The target is an ABM domain-containing protein from Bacillaceae.

Target sequence: MFVVNASFETEKKFEERLKQKAKKNKTEIEEAKGNLSFECWKKDSADKVEYIFVSKWEEKQFFQAWISREEHVNEHKEANKKKTKAFSEAMEIKKTLRFYEAVEEDILS

Starting antibody Fv, with heavy (HC) and light (LC) chains each numbered sequentially: VH: QVQLVQSGAEVKKPGASVKVSCKAFGYTFTSNFIHWVRQAPGQGLEWVGWIYPKLGNTRYAQKFQGRVTMTRDTSISTAYMELSRLRSDDTAVYYCARRRRGPHSYLDSWGQGTMVTVSS VL: DIQMTQSPSSVSASVGDRVTIACQASQYINNDLNWYQQRPGKAPQLLIYAASNLQSGVPSRFSGSGSGTDFTLTINSLQPEDFATYYCQQSLKRRWTFGGGTKLEIK

Predicted starting complex, target first:
């Protein structure tokens, strides 16, 4: 089992954009071949909010196939946003990706 | 040998619920998916959904969303499908089937089926 | 959802005949297509997975071909036990769909 932790951290005033991103990602990821689950976790601090998207996959290759499509979609969105006023360039998002393999239950006993 | 053994036939009235069981033998229950597929009399196969017993997570066909609940008990290697607010067109044989993890997805072992009759 | 269309809906054939069954997907499914056999009164059984791979224990007279949207199941030299209903099924999208079935009857 392959696990992805995608952390998105921004200023609290931009939290609604992270919520919309979470809703969109939930729908897209749960439709993807090989996805087992999607969860979204939130952490508040004094001046920032962090949304963590935790997705579980049957195999790494299913995540790699999905992220390739996601990157393509994001490239098109970035190109279109360069033509619109008030694009979210003022919103700074710190994105961190971490990858894990599940440790088998018999090892933990 | 891989084997899936289902609970017996059921007769229900409209508006009731039914819970079908599927007991797995001969493989690691938690490492494989259980799919549910139904077949109305004289009709084709219709996918209902799957459960992944290790996590207990599920995916349902849109048609059954809100009426079907799939669960499992890993201590007895058993999956369950519960269908609520039964209608006469829910009359069907309900199959459980195993899907192994891998690059390709297919149902390589099937239960014997459970006839559910919803009489009006 | 991806619609799966099988043709013909039924076919009548004799022992020893060669039969071809078609399955068409409403959108591209790569090679994520399986074939199942269902004998009367029995549960379905897997014949072919990923368009062309024969399941263990399935006789070599069965073969599958195709990719993308158009797929074919071929049965060479029909045997008495081959008279059954055959279903194709796509596994690309999480909402799995089956074809309507093809009933193979003895002539």
């Amino acid at each position: 089992m392959f696990v992805v932790n995608a952390s998105f951290e921004t200023e609290k005033k931009f939290e609604e954009r992270l919520k919309q991103k979470a809703k969109k990602n939930k729908t897209e990821i749960e439709e993807a071949k090989g996805n087992l689950s999607f969860e979204c976790w939130k952490k508040d601090s004094a001046d920032k909010v962090e949304y963590i998207f935790v997705s579980k996959w049957e195999e790494k290759q299913f995540f790699q196939a999905w992220i390739s499509r996601e990157e393509h979609v994001n490239e098109h969105k970035e190109a279109n946003k360069k033509k619109t006023k008030a694009f979210s360039e003022a919103m700074e998002i710190k994105k961190t990706l971490r990858f894990y393999e599940a440790v088998e239950e018999d090892i933990l006993s | 040998q891989v084997q899936l053994v289902q609970s017996g036939a059921e007769v229900k009235k409209p508006g009731a619920s039914v819970k079908v069981s599927c007991k797995a033998f001969g493989y690691t229950f938690t490492s494989n998916f259980i799919h549910w597929v139904r077949q109305a009399p004289g009709q084709g196969l219709e996918w209902v959904g799957w459960i992944y017993p290790k996590l207990g997570n599920t995916r349902y066909a849109q048609k059954f969303q809100g009426r079907v609940t799939m669960t499992r008990d890993t201590s007895i290697s058993t999956a369950y499908m519960e269908l609520s607010r039964l209608r006469s067109d829910d009359t069907a044989v309900y199959y459980c089937a195993r899907r192994r993890r891998g690059p390709h997805s297919y149902l390589d072992s099937w239960g014997q089926g459970t006839m559910v009759t919803v009489s009006s | 959802d991806i619609q799966m269309t099988q043709s013909p809906s039924s076919v009548s054939a004799s022992v020893g005949d060669r039969v071809t069954i078609a399955c068409q997907a409403s959108q591209y499914i790569n090679n994520d297509l399986n074939w199942y056999q269902q004998r009367p009164g029995k549960a379905p059984q897997l014949l072919i997975y990923a368009a062309s791979n024969l399941q263990s224990g399935v006789p070599s007279r069965f073969s599958g071909s195709g990719s993308g949207t158009d797929f074919t199941l071929t049965i060479n030299s029909l045997q008495p036990e081959d008279f059954a209903t055959y279903y194709c099924q796509q596994s690309l999208k999480r909402r799995w769909t089956f074809g309507g079935g093809t009933k193979l009857e003895i002539k």

All structures and binding outcomes here were computed, not measured.

The first design made HC Ser105His in CDR-H3, where serine had no lasting contact with the target. The sequence containing it was predicted to bind far more tightly and became the baseline. Histidine lay against target Lys33 and Phe62 and hydrogen-bonded to target Glu58, so its ring probably filled space that serine left empty.

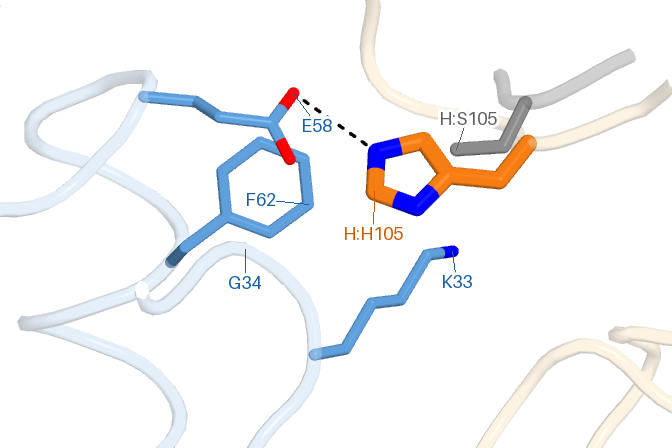
HC Ser105His, with the old side chain in gray, the new one in orange, and target Lys33, Gly34, Glu58 and Phe62 in blue. Dashes in these pictures mark polar contacts in a single prediction; the text follows the consensus of the predictions, so the two can differ.

HC His105Asp exchanged that ring, which touched target Lys33, Glu58 and Phe62, for a short acid. The computed verdict was a large impairment, and histidine stayed. No reliable binding geometry emerged, but aspartate would offer little packing surface and might repel target Glu58.

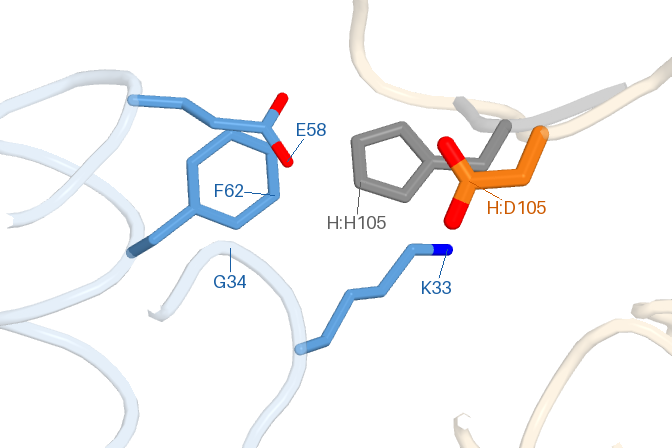
HC His105Asp beside target Lys33, Gly34, Glu58 and Phe62.

Next came HC Phe33His in CDR-H1, where phenylalanine rested against target Leu36 and Glu58. This binder was predicted to bind more weakly than the baseline. Histidine only grazed both residues, and HC Arg59 lost its hydrogen bonds to target Asn35 and Leu36 while gaining a salt bridge to target Glu31. A smaller, more polar ring was probably a poorer partner for the leucine.

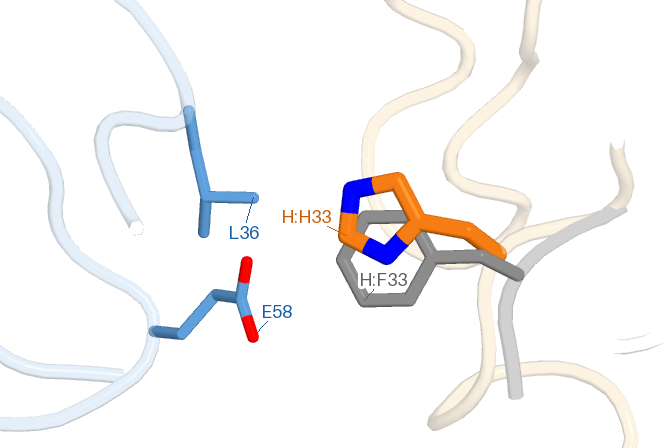
HC Phe33His beside target Leu36 and Glu58.

LC Lys93Arg changed a CDR-L3 lysine that sat near the like charge of target Arg69. With it in place, the binder was expected to bind about the same, and lysine was retained. Arginine kept a positive charge in that neighborhood, presumably leaving any repulsion intact.

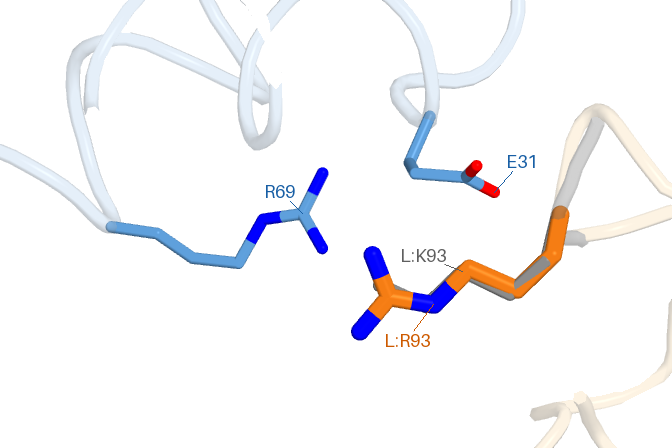
LC Lys93Arg with target Glu31 and Arg69.

HC Phe33Tyr/LC Arg94Tyr altered both the ring against target Leu36 and Glu58 and a CDR-L3 arginine that held target Glu31 through packing, a salt bridge and a backbone hydrogen bond. The modelled complex seemed more loosely bound, and neither mutation was kept.

HC Tyr33 preserved the packing and added a hydrogen bond to target Glu58. LC Tyr94 lay against target Glu30 and Glu31 without the arginine's polar contacts, and LC Asp32 stopped packing against target Lys33. Those losses may have outweighed the gains, though neither mutation could be blamed alone.

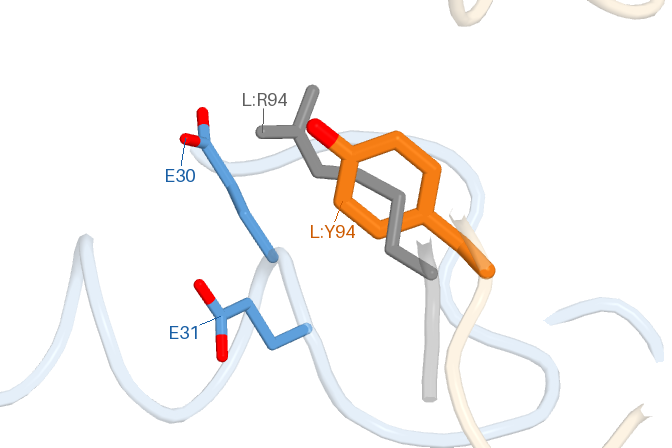
LC Arg94Tyr beside target Glu30 and Glu31.

LC Leu92Ala shortened a CDR-L3 leucine that only brushed target Glu31 and Lys33. Predicted binding resembled that of the baseline, so leucine stayed. Alanine still grazed target Lys33, suggesting that the longer side chain contributed little in this setting.

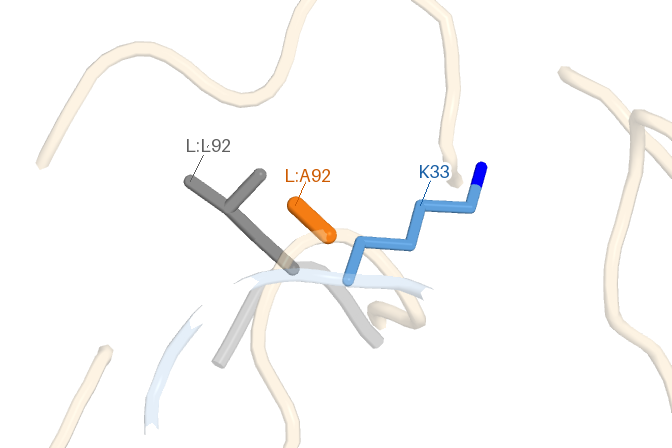
LC Leu92Ala near target Lys33.

HC Arg99Lys/HC Pro103Tyr changed two CDR-H3 residues: an arginine salt-bridged to target Glu58 and a proline whose backbone hydrogen-bonded to target Lys33. The resulting sequence was predicted to bind more loosely and was set aside. Both interactions survived, and tyrosine added packing against target Gln61 and Phe62, so the contacts did not explain the decline.

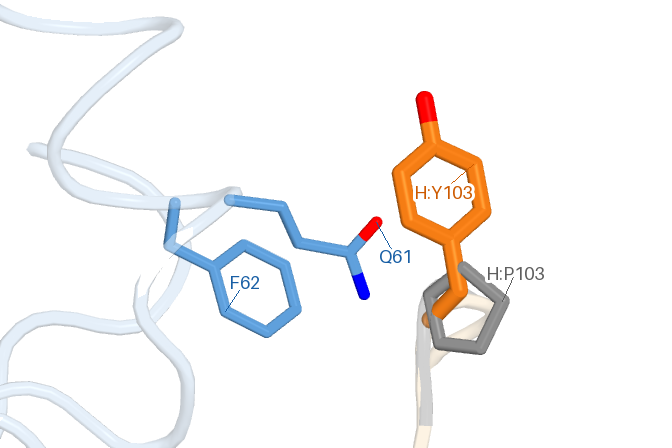
HC Pro103Tyr beside target Gln61 and Phe62.

HC His104Asp replaced a CDR-H3 histidine in glancing contact with target Lys33. The computed verdict was essentially no change, and the baseline stood. Aspartate found no steady partner despite the nearby lysine, which suggested that this side chain mattered little.

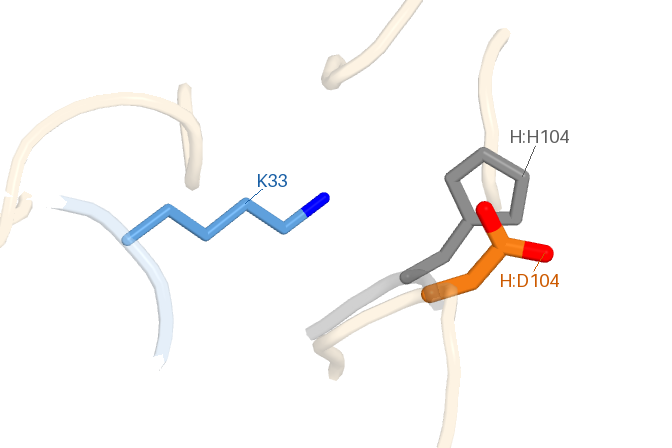
HC His104Asp near target Lys33.

The next design combined HC Asn57Ile/LC Arg94Ser. The CDR-H2 asparagine had hydrogen-bonded to the backbone of target Leu36, while the arginine had formed the salt bridge with target Glu31. This binder was predicted to bind more strongly, and both mutations entered the baseline.

Isoleucine packed against target Leu36, a natural hydrophobic pairing. Serine gave up the salt bridge but kept the packing and backbone hydrogen bond with target Glu31. That charge pair thus appeared dispensable, although this design alone could not divide the credit.

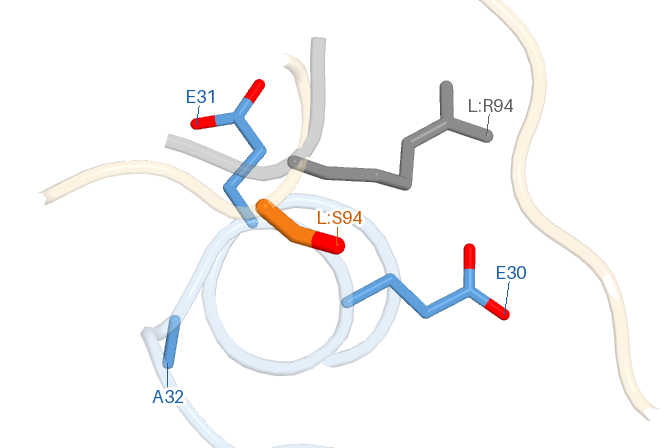
LC Arg94Ser with target Glu30, Glu31 and Ala32.

HC Pro103Asp/LC Asp32Gly changed two partners of target Lys33: the proline with its backbone hydrogen bond, and a CDR-L1 aspartate that packed against the lysine and paired with its charge. With both in place, the binder was expected to bind worse, and the pair was dropped.

HC Asp103 formed its own salt bridge to target Lys33, but LC Gly32 made no stable contact, and HC His105 lost its packing against target Phe62. Moving the acid between loops apparently failed to replace the original arrangement, though either mutation could have been responsible.

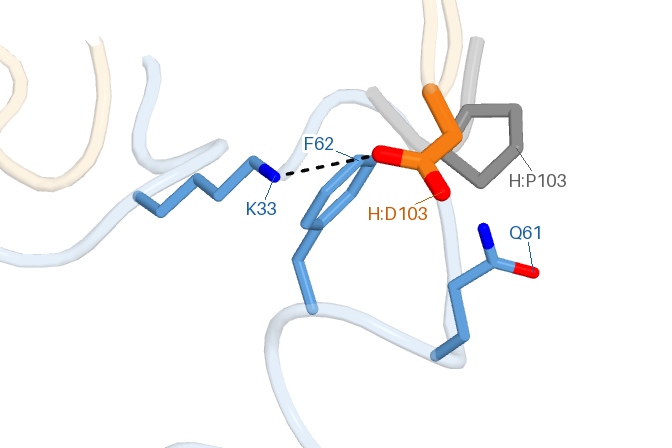
HC Pro103Asp with target Lys33, Gln61 and Phe62.

HC His105Arg put a long, positive side chain where histidine touched target Lys33, Glu58 and Phe62. The modelled complex seemed far more loosely bound, so histidine remained. The binder could not be placed with confidence. Arginine might in principle pair with target Glu58, but it probably fitted poorly in a space suited to a compact ring, next to a positive lysine.

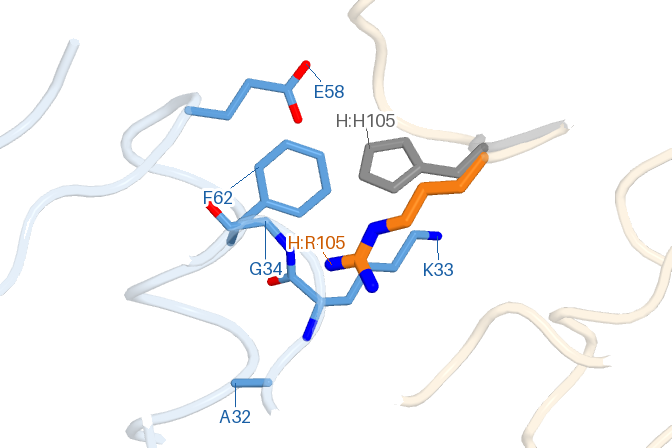
HC His105Arg laid onto the baseline's pose, with target Ala32, Lys33, Gly34, Glu58 and Phe62.

LC Leu92Ala was then tried on the current baseline, where the leucine shared a backbone-to-backbone hydrogen bond with target Lys33. Predicted binding surpassed that of the baseline, and the mutation was carried forward. Alanine only skimmed target Lys33, so the contacts offered no clear reason. The same mutation had been neutral before HC Asn57Ile/LC Arg94Ser, suggesting that its value depended on the surrounding sequence.

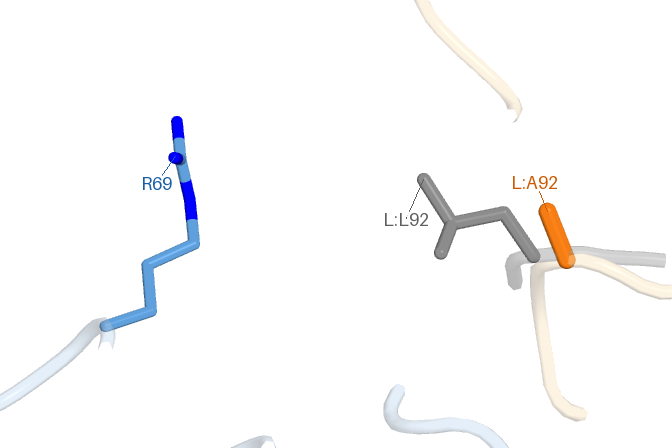
LC Leu92Ala with target Arg69.

HC Ile57Asn restored the original residue where isoleucine lay against target Leu36. This sequence was predicted to bind about as tightly, and isoleucine stayed. Asparagine recovered its hydrogen bond to the backbone of target Leu36, apparently an even trade. That hinted that LC Arg94Ser had driven the earlier paired gain, although the background had since changed.

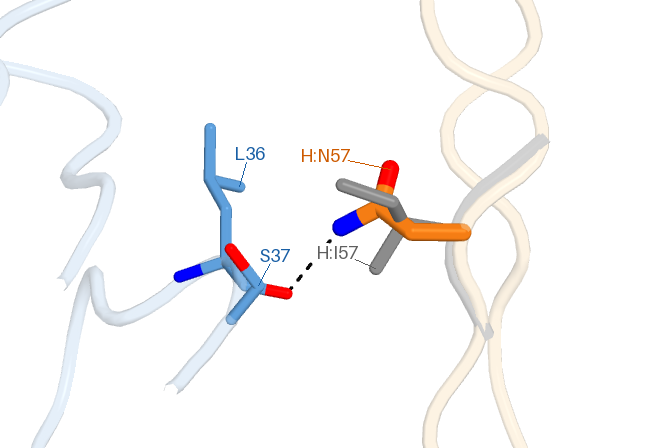
HC Ile57Asn beside target Leu36 and Ser37.

HC His105Phe substituted a nonpolar ring for the one that packed against target Lys33 and Phe62 and hydrogen-bonded to target Glu58. The computed verdict was no real change, leaving histidine in the baseline. Phenylalanine nestled against target Lys33, Gly34, Glu58 and Phe62, while the hydrogen bonds to that glutamate from HC position 105 and the HC Gly102 backbone disappeared. A flat ring seemed to be the main requirement, with broader packing perhaps offsetting the lost bonds.

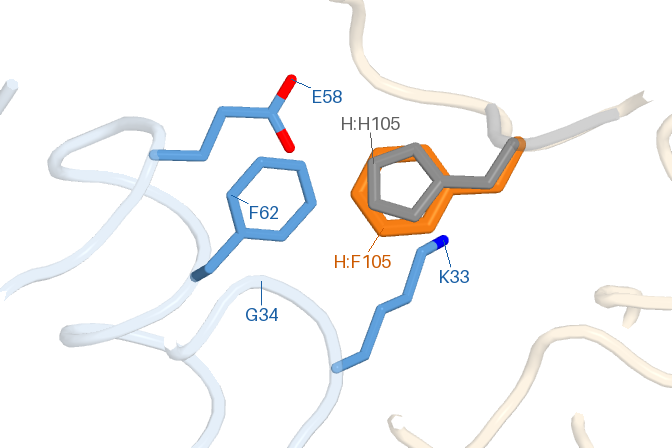
HC His105Phe beside target Lys33, Gly34, Glu58 and Phe62.

HC His105Arg/LC Asp32Tyr replaced both the ring against target Lys33 and Phe62 and the acid paired with that lysine. The modelled complex seemed much more loosely bound, and the baseline was kept. There was no dependable pose to inspect. HC His105Arg had already caused a large drop alone, so the tyrosine's effect could not be judged.

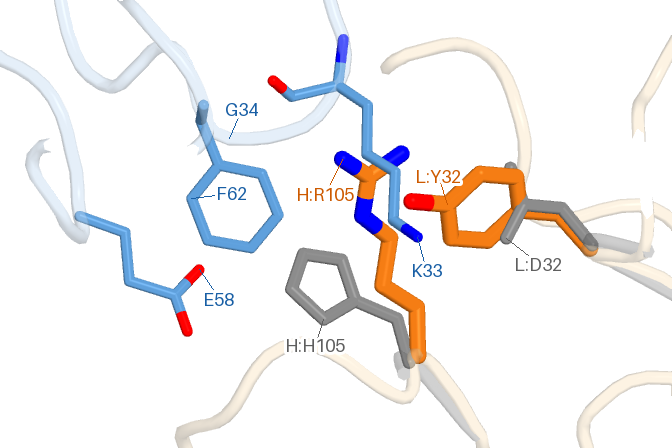
HC His105Arg/LC Asp32Tyr laid onto the baseline's pose, with target Lys33, Gly34, Glu58 and Phe62.

HC Pro103His changed only the proline whose backbone bonded to target Lys33. Predicted binding resembled that of the baseline, and proline stayed. Histidine preserved the bond, as might be expected of a contact made by the main chain.

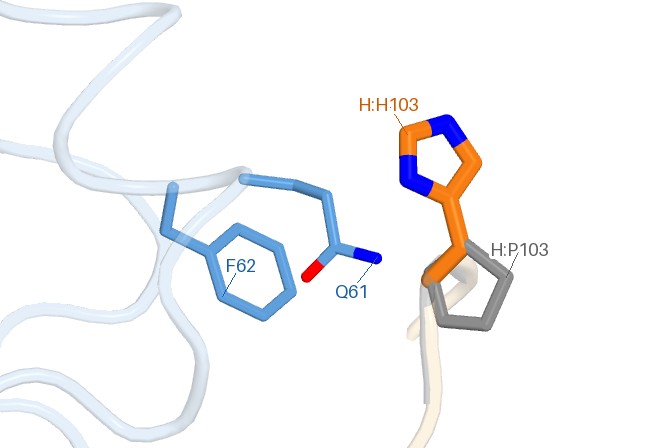
HC Pro103His near target Gln61 and Phe62.

HC Leu55Glu placed an acid in CDR-H2, where leucine leaned on target Met1. With it in place, the binder was expected to bind about equally well, and the mutation was not adopted. Glutamate also packed against target Met1, suggesting that this contact did not require a hydrophobic residue.

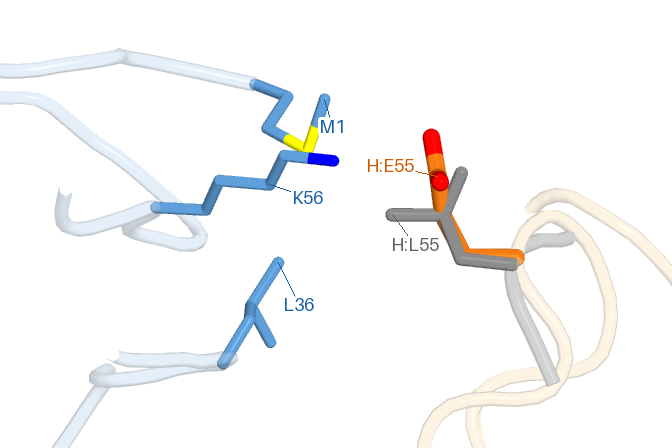
HC Leu55Glu with target Met1, Leu36 and Lys56.

The best design overall carried HC Ser105His/HC Asn57Ile/LC Arg94Ser/LC Leu92Ala. It was predicted to bind far better than the start, with moderate confidence in the modelled interface.

Final sequence: VH: QVQLVQSGAEVKKPGASVKVSCKAFGYTFTSNFIHWVRQAPGQGLEWVGWIYPKLGITRYAQKFQGRVTMTRDTSISTAYMELSRLRSDDTAVYYCARRRRGPHHYLDSWGQGTMVTVSS VL: DIQMTQSPSSVSASVGDRVTIACQASQYINNDLNWYQQRPGKAPQLLIYAASNLQSGVPSRFSGSGSGTDFTLTINSLQPEDFATYYCQQSAKSRWTFGGGTKLEIK

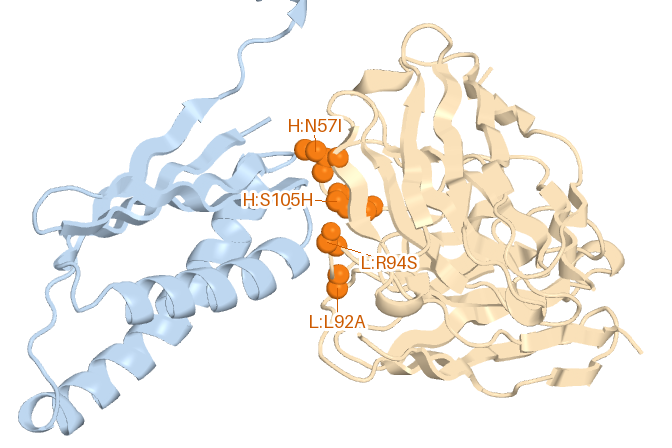
The whole final complex, with the target in pale blue, the binder in pale orange and the side chains that differ from the start as orange spheres.

Above all, the predictions favored a ring, histidine or phenylalanine, at HC 105 against target Lys33, Glu58 and Phe62. Around target Leu36 they favored phenylalanine at HC 33, which sat alongside HC Trp50 and HC Tyr52, and accepted either isoleucine or asparagine at HC 57. The best design also matched charges, pairing HC Arg99, HC Arg101, HC Lys54 and LC Asp32 with target Glu58, Glu59, Glu104 and Lys33, respectively, though none of these was tested alone.

In CDR-L3, the predictions leaned toward small residues, with LC Ala92 accompanying an LC Ser94 that kept the backbone bond to target Glu31. HC 55, 103 and 104 tolerated the single mutations tried. The changes to avoid were aspartate or arginine at HC 105, histidine at HC 33 and, less certainly because it was only tried in pairs, removal of the acid at LC 32.